Design review: a 75-residue minibinder against a ComF family protein

The most distinctive residue of this site is a cysteine in a target loop, one of four cysteines that line the site in two close pairs. Around it lie greasy leucines, an aspartate and an arginine, so a binder here has both oily and charged surface to satisfy. The target is a ComF family protein, and the sequence shown may be one domain of it.

Target sequence: MVYRWLRRLEGLLLPHRCLLCGAVGEDGMDICQGCGQDLPWNRRPCQRCANPLPPGTRTQLCGDCQSGRTPKGFDQIMAPLLYDFPVDRLILALKFQHELAPGRLLGSLCAHALAAEGIEPPQGLVPVPLHPARWRQRGFNQAVELARPLSRQLGVPILTRGLKRQRSARPQSELPLDQRRRNVHGLFRVSGPVPNHVAIVDDVVTSASTVAELAQALKQAGASRVDVWAIARTP

Starting binder: MELLREMAEFLRRIRNRTVDRFLFRLLRRLAERAGEEDPEQFEFFLRLYRGSISEEAFERLEEIFRKFREAFRRR

Here is the predicted structure of the unmutated complex.
Amino acid sequence: MVYRWLRRLEGLLLPHRCLLCGAVGEDGMDICQGCGQDLPWNRRPCQRCANPLPPGTRTQLCGDCQSGRTPKGFDQIMAPLLYDFPVDRLILALKFQHELAPGRLLGSLCAHALAAEGIEPPQGLVPVPLHPARWRQRGFNQAVELARPLSRQLGVPILTRGLKRQRSARPQSELPLDQRRRNVHGLFRVSGPVPNHVAIVDDVVTSASTVAELAQALKQAGASRVDVWAIARTP
Amino acid sequence: MELLREMAEFLRRIRNRTVDRFLFRLLRRLAERAGEEDPEQFEFFLRLYRGSISEEAFERLEEIFRKFREAFRRR
């Protein structure tokens, strides 16, 4: 109790410091204006999957989305940043060094970018559940940590109950490769009520297969629209 | 002043434009506010750049940080 009060007072009296250069942070965030401007922003995202579009391209969709090769299930991926320096390092620090300050910064930057887009707010945020083996290894879910500043800044509740990442009936190492791919198809169970519009929260989207599977499970449970909010998209 | 020149020469050897901007800003701030950084901040900065620049460049960066800490610890 006393220590929480002292930390609140300290935060009010001491300025935020930029995680990348040590200068005074801006707008209550741990990043200065210069470092914020130099981040690898996803300036020309594919409107469906956020895959970065080549410079000079007039299309709204990447080739994979135009050809139907992008996994189905989700309605739209939004990823304000690219998985590139220093965003990749901040994500790694959160995931593997248990450093929460990078997560707060990245989530806040994402919240600011999403608010600037004038999005229709979802009724709930769904952090991608961590595999049980990773829970033993890490002891926390980075997607939940990223969702906290999003929830706080956008006024959208985090939905964690009634969602599980299932284990296969057999260890993955004992299955043929084709059965491992089908086993990934049963990854999620949704047993609680699901609002009509939700947004999945994840740190990095690569092929979108995991978030597509989760989106399908959420739609089967009653959601009509499932967006994906990721911090970063692979280039 | 001598340390600033060393930093400038170091930055010219790094040919990664994205990393250059962040590293320049970090080194400039360290020069402007020498002695205010704690050891944990230096370790975090090193983790940002390990694997993002060549091993030779990283070893040079470690030496520059060491010189910063030594030059200003005595104030």
């Amino acid at each position: 109790m006393v220590y929480r009060w002292l930390r609140r007072l300290e935060g009010l009296l001491l300025p935020h410091r930029c995680l990348l250069c040590g200068a005074v942070g801006e707008d209550g965030m741990d990043i200065c204006q210069g470092c914020g401007q130099d981040l690898p922003w996803n300036r020309r995202p594919c409107q469906r999957c956020a895959n970065p579009l080549p410079p000079g391209t007039r299309t709204q969709l990447c080739g994979d989305c135009q050809s139907g090769r992008t996994p189905k299930g989700f309605d739209q991926i939004m990823a304000p940043l690219l998985y590139d320096f220093p965003v990749d390092r901040l994500i790694l620090a959160l995931k593997f060094q248990h450093e929460l300050a990078p997560g707060r910064l990245l989530g806040s930057l994402c919240a600011h970018a999403l608010a600037a887009e004038g999005i229709e707010p979802p009724q709930g945020l769904v952090p991608v559940p961590l595999h049980p083996a990773r829970w033993r290894q890490r002891g926390f879910n980075q997607a939940v940590e990223l969702a906290r500043p999003l929830s706080r800044q956008l006024g959208v509740p985090i939905l964690t109950r009634g969602l599980k990442r299932q284990r296969s009936a057999r260890p993955q190492s004992e299955l043929p490769l084709d059965q491992r791919r089908r086993n990934v198809h049963g990854l999620f169970r949704v047993s609680g009520p699901v609002p009509n519009h939700v947004a999945i929260v994840d740190d990095v989207v690569t092929s979108a297969s995991t978030v597509a599977e989760l989106a399908q499970a959420l739609k089967q449970a009653g959601a009509s629209r499932v967006d994906v909010w990721a911090i970063a998209r692979t280039p | 002043m001598e340390l600033l020149r060393e930093m400038a020469e170091f930055l010219r050897r790094i040919r990664n434009r994205t990393v250059d901007r962040f590293l320049f800003r970090l080194l400039r701030r360290l020069a402007e506010r020498a002695g205010e950084e704690d050891p944990e901040q230096f370790e975090f900065f090193l983790r940002l750049y390990r694997g993002s620049i060549s091993e030779e460049a990283f070893e040079r960066l470690e030496e520059i940080f060491r010189k910063f800490r030594e030059a200003f610890r005595r104030r």

The cysteine is target C21; the others are C18, C32 and C35. The starting binder lays helix 2, helix 3 and the loop after helix 3 over them. Binder F22 sits in a pocket formed by target L20, C35, D38, L39, F85 and P86, while binder R21 and R25 both pair with target D38. Every structure and outcome below is computed: the verdicts reflect how good an interface is predicted to be, and no experiment stands behind them. Each round is compared with the current lead, which at first is the starting binder.

Round 1. The substitutions are F22L and S52A. On helix 2, F22 fills the pocket just described; in the loop, S52 packs against target F85 and hydrogen-bonds to target R89. The pair scores level with the current lead, which stays in place. L22 keeps every contact except L39, and A52 keeps F85 but gives up the bond to R89. A likely reason is that leucine, though smaller than phenylalanine, is still greasy enough for this pocket.

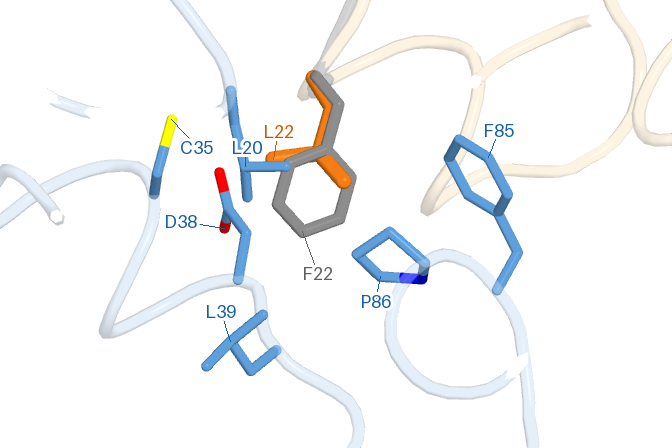
Binder F22L, old side chain gray and new one orange, with target L20, C35, D38, L39, F85 and P86 in blue. Each close-up shows one of several predicted models, with close polar atoms joined by dashes; the text goes by what most predictions agree on, which may be fewer bonds.

Round 2. Four substitutions arrive together: F22M, R29N, R33N and F45V. In the lead, R29 on helix 2 packs on target C21 and A23, R33 sits uncomfortably near target R17, another positive charge, and F45 on helix 3 packs on C21. The set scores below the current lead, which is kept. M22 again loses only L39, N29 bonds to the backbone of C21 and G22, and N33 touches nothing steadily. V45 merely grazes L19 and L20, perhaps because valine is too small to replace phenylalanine's contact, though the four changes can't be separated.

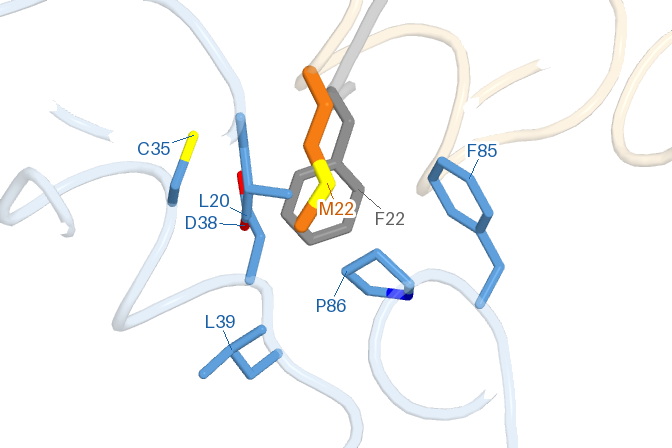
Binder F22M beside target L20, C35, D38, L39, F85 and P86.

Round 3. Here the substitutions are R25H and F45N. R25, on helix 2, packs on target C21, G34 and C35 and forms a salt bridge with D38; F45 packs on C21. The pair scores far below the current lead, which remains. The model no longer places the binder with confidence, so there are no new contacts to read. One plausible factor is that histidine, mostly neutral at ordinary pH, is a weaker partner for D38 than arginine.

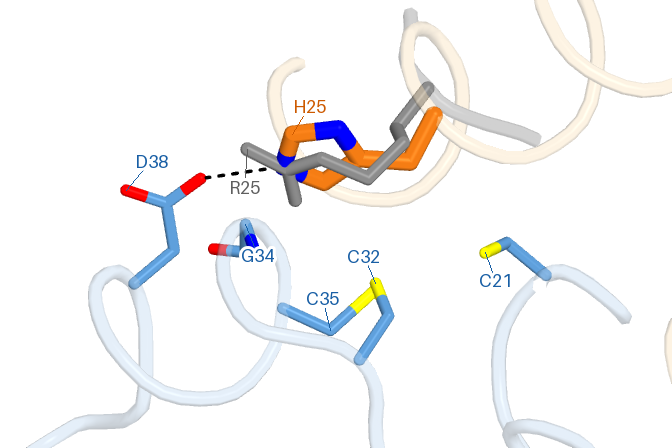
Binder R25H near target C21, C32, G34, C35 and D38.

Round 4. R21V, F22L, R25E and L26A all fall on helix 2. R21 packs on and pairs with target D38, R25 does the same while also covering C21, G34 and C35, and L26 packs on C21. The set is computed to be strongly unfavorable, and the lead is unchanged. Again no reliable placement emerges. F22L held level in round 1, so suspicion falls on the other three; E25 would bring a negative charge toward the negative D38, which probably hurts.

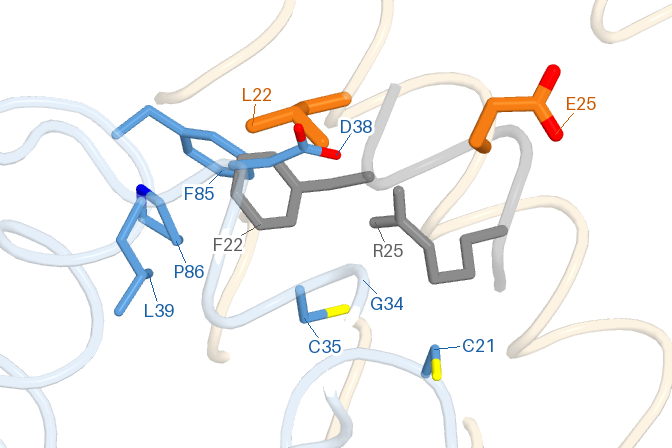
Binder F22L and R25E, laid onto the earlier design's pose, with target C21, G34, C35, D38, L39, F85 and P86.

Round 5. The substitutions are L26I, R29K, R47P and Y49L. Besides the helix 2 contacts of L26 and R29 with target C21, this touches helix 3, where R47 forms a salt bridge with target E99 and Y49 packs on F85. The set scores far below the current lead, which carries on. The predicted pose is lost. Proline disrupts helices and carries no charge for E99, so P47 is a reasonable suspect, but nothing isolates it.

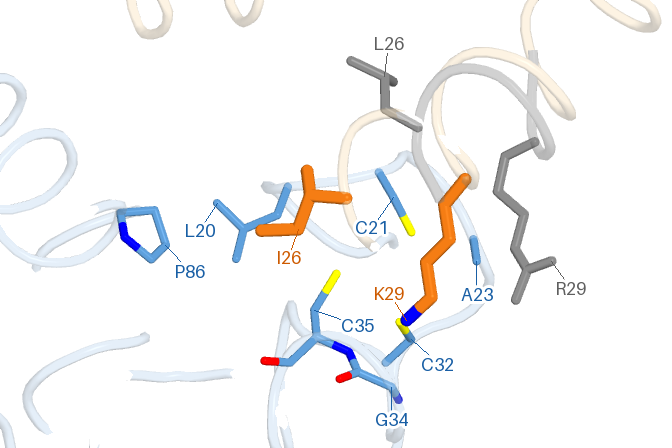
Binder R29K and L26I, laid onto the earlier design's pose, with target L20, C21, A23, C32, G34, C35 and P86.

Round 6. R21W and F22Y change neighbors on helix 2: the arginine that pairs with target D38, and the phenylalanine in the greasy pocket. Together they are computed to be far less favorable than the lead, which stays. No dependable interface is predicted. Tryptophan offers bulk but no positive charge for D38, and that may matter; the share owed to Y22 is unknown.

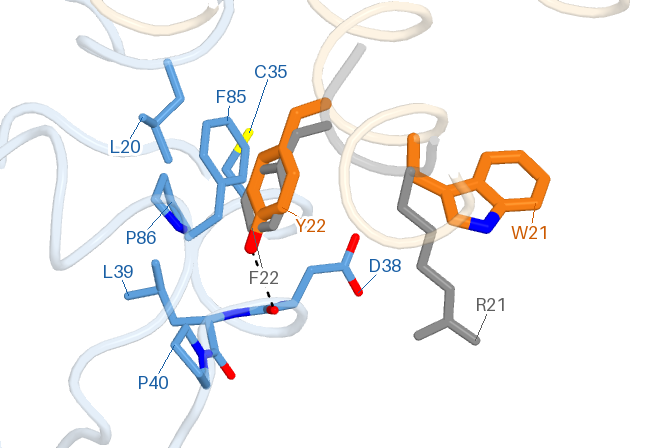
Binder F22Y and R21W near target L20, C35, D38, L39, P40, F85 and P86.

Round 7. V19L, L26M, F45T and Y49E are introduced together. V19 and Y49 both pack on target F85, from helix 2 and helix 3, while L26 and F45 both pack on C21. The result scores far below the current lead, so the lead holds. The binder's position becomes uncertain. The sharpest change in character is Y49E, which would set a negative charge in place of an aromatic ring against F85, a likely but unproven cost.

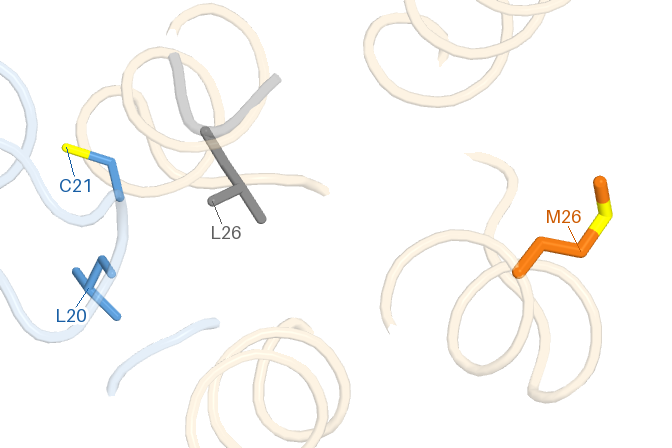
Binder L26M, laid onto the earlier design's pose, with target L20 and C21.

Round 8. The substitutions are V19P and F22Y, exchanging the small greasy contact with target F85 and the central pocket residue. This pair, too, is computed to be highly unfavorable, and the lead goes forward as it was. The model gives no trustworthy contacts. A proline within helix 2 probably disturbs the helix that carries much of the interface, although F22Y also appeared in round 6 and can't be cleared.

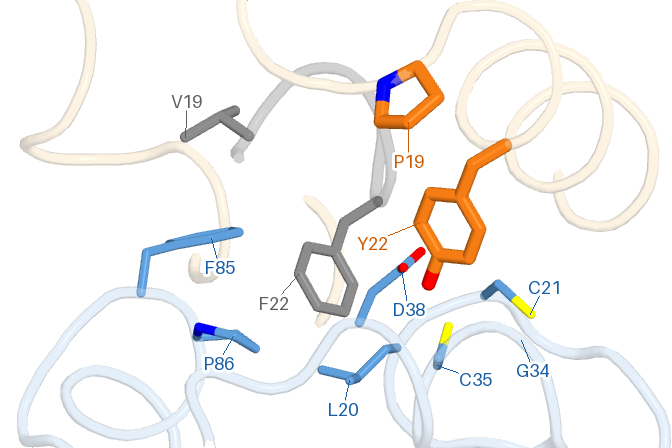
Binder F22Y and V19P, laid onto the earlier design's pose, with target L20, C21, G34, C35, D38, F85 and P86.

Round 9. F22S, L26M, L48E and S52I span helix 2, helix 3 and the loop. L48 packs on target L20; the other three have the roles already described. The set scores far below the current lead, which is retained. No firm placement is predicted. S22 and E48 both put polar groups where greasy side chains met greasy surface, which probably weakens the packing.

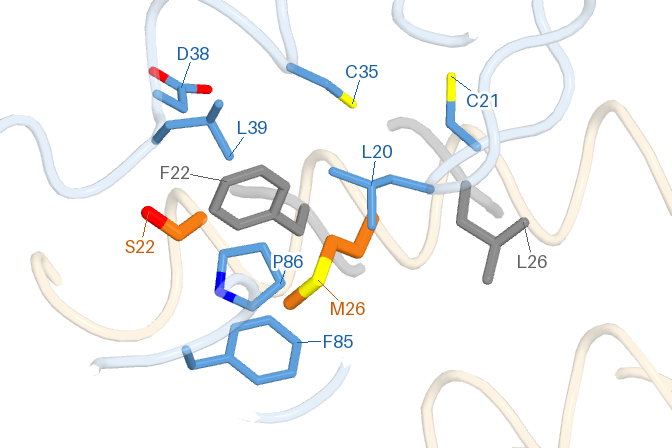
Binder F22S and L26M, laid onto the earlier design's pose, with target L20, C21, C35, D38, L39, F85 and P86.

Round 10. F45Q and S52A are paired. F45 packs on target C21 from helix 3, and S52 contacts F85 and R89 from the loop. The pair scores above the current lead and becomes the new one. Q45 packs on L19 and L20, and its side chain hydrogen-bonds to the backbone of L19; A52 keeps F85. Nearby, F44 gains L90 and A93, L48 gains R89, and R33 no longer crowds target R17. Glutamine's mix of reach and polarity seems to suit this loop, though the pair isn't separated.

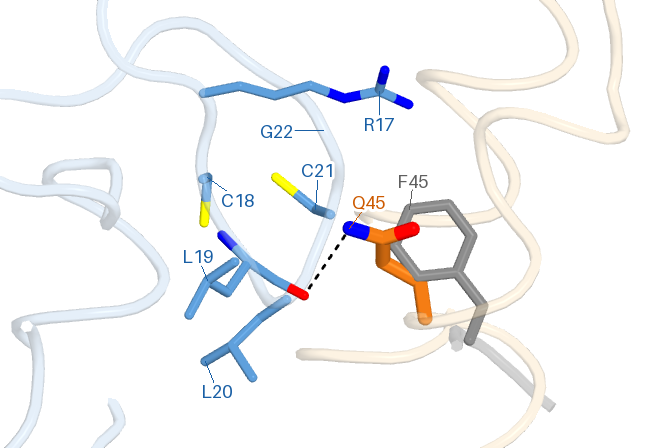
Binder F45Q near target R17, C18, L19, L20, C21 and G22.

Round 11. From the new lead come R21E, Q41R, F42Y and Q45H. R21 pairs with target D38; on helix 3, the backbone of Q41 bonds to target R17, F42 packs on that same arginine, and Q45 holds L19 and L20. The set scores far below the current lead, which is kept. E21 has no steady contact, R41 sits near the like-charged R17, and Y42 packs on G22. H45 still packs on the loop, adds C21, and bonds to the backbone of C18. The likeliest trouble is charge, with both E21 and R41 placed near target residues of their own sign.

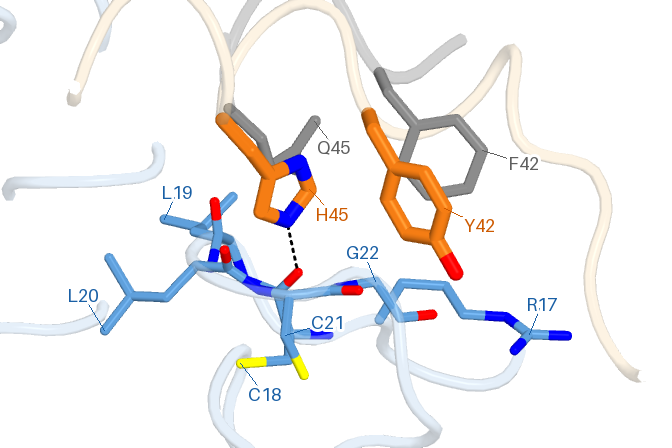
Binder Q45H and F42Y near target R17, C18, L19, L20, C21 and G22.

Round 12. Q45I comes with R66E. Q45 packs on target L19 and L20 and bonds to the backbone of L19, whereas R66, on helix 4, has no steady contact. The pair scores below the current lead, so the lead stands. I45 packs on L19, L20 and C21, but its side chain can't hydrogen-bond, which may explain the drop. Elsewhere F44 loses L90, L48 trades L20 for L90, and R29 ends up near target R17. E66 still touches nothing.

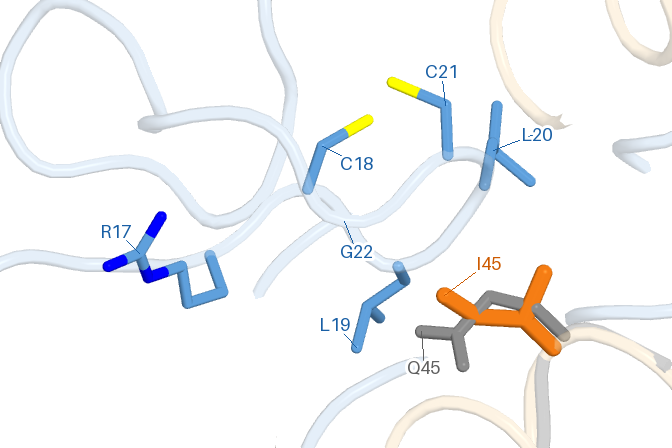
Binder Q45I near target R17, C18, L19, L20, C21 and G22.

Round 13. G51A and A52M both lie in the loop after helix 3, where G51 only brushes target R89 and A52 packs on F85. The pair is computed to be strongly unfavorable, and the lead doesn't move. At the two positions the contacts look unchanged. Around them, though, R50 loses its backbone bond to R89, F44 loses L19 and L48 loses L20. The added bulk may push the loop out of place.

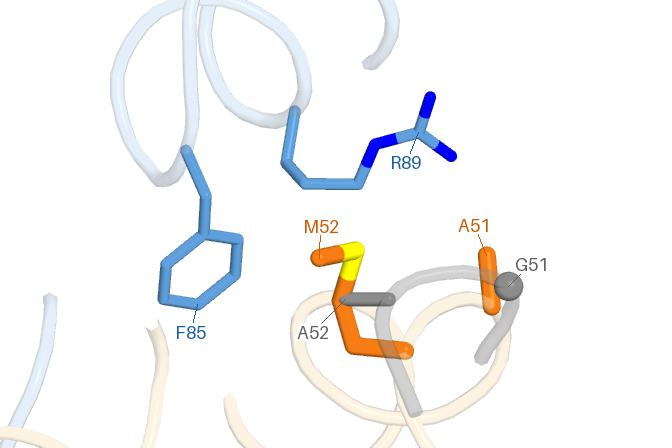
Binder A52M and G51A near target F85 and R89.

Round 14. D20R, F24R, R29H and F72Y enter together. Only R29 touches the target, packing on C21, G22 and A23 and bonding to the backbone of G22; D20, F24 and F72 have no steady contact. The set scores above the current lead and replaces it. H29 keeps the backbone bond and the packing on G22 and A23 but drops C21, and R25 loses a bond to the backbone of G34. The contacts don't explain the gain, and no single substitution can claim it.

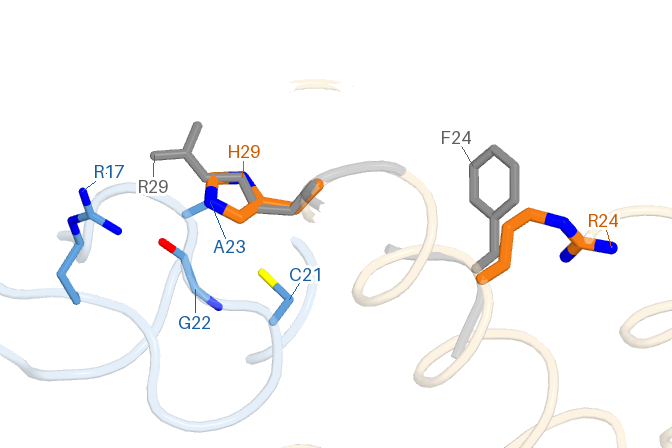
Binder R29H and F24R near target R17, C21, G22 and A23.

Round 15. F22R and R25V rework the center of helix 2, where F22 fills the greasy pocket and R25 pairs with target D38 while packing on C21, G34 and C35. The pair scores far below the current lead, which is unchanged. R22 forms its own salt bridge with D38 and packs on D38, F85 and P86, but loses L20, C35 and L39; V25 keeps only C21. R21 also lets go of D38. Recovering the charge pairing from position 22 apparently doesn't repay the lost greasy contact.

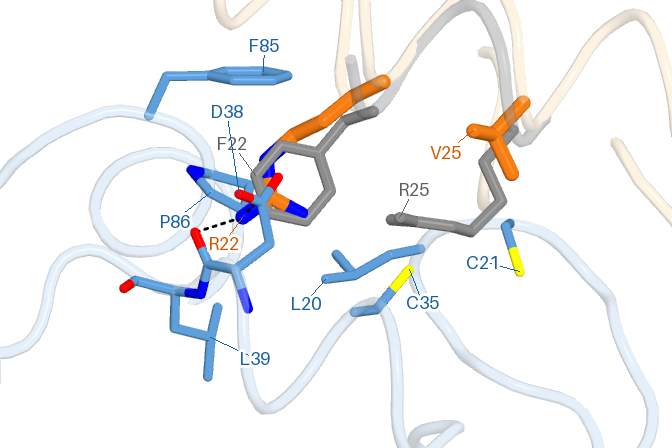
Binder F22R and R25V near target L20, C21, C35, D38, L39, F85 and P86.

The lead from round 14 is therefore the best design overall, and it scores far above the starting binder. It carries D20R, F24R, R29H, F45Q, S52A and F72Y.

Final binder: MELLREMAEFLRRIRNRTVRRFLRRLLRHLAERAGEEDPEQFEFQLRLYRGAISEEAFERLEEIFRKFREAYRRR

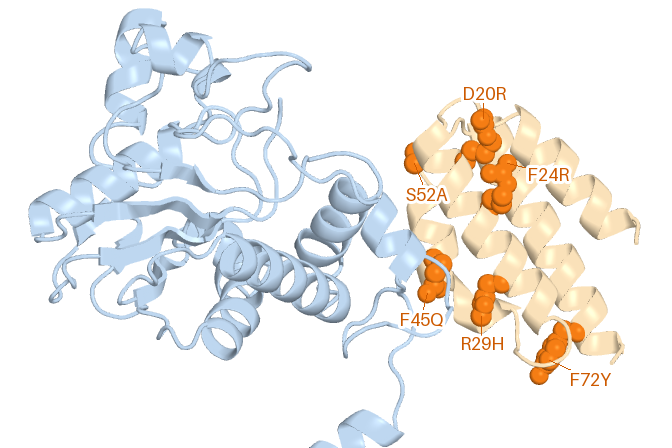
The whole final complex, target pale blue and binder pale orange, with the side chains that differ from the start as orange spheres.

What this target wants from a binder, as far as the predictions favor anything, is a greasy center ringed by well-placed charge. Position 22 calls for a large greasy side chain: phenylalanine stays throughout, leucine holds level in one pairing, and the sets with tyrosine, serine or arginine there all fall far behind. Position 25 favors arginine, facing target D38 and the cysteines; histidine, glutamate and valine appear only in sets that do much worse. Arginine at 21 looks useful for the same aspartate, with the same caveat that its replacements never came alone.

Position 45 favors glutamine, which can both pack on L19 and L20 and bond to the loop backbone. Polarity alone isn't enough, since sets with asparagine, threonine or histidine there fare badly. Position 52 seems to want something small, as alanine is accepted while isoleucine and methionine come with large losses. Position 29 accepts histidine beside G22 and A23. V19 and Y49 against F85, L26 against C21, and L48 against L20 and R89 are best left alone until each is tested singly. F44, never changed, covers L19, L90, A93, E99 and P102.

The things to avoid are negative charge facing D38, more positive charge near target R17, proline inside the contact helices, and added bulk in the loop at 51 and 52. Most of these cautions rest on grouped substitutions, so single changes would be the most informative next step.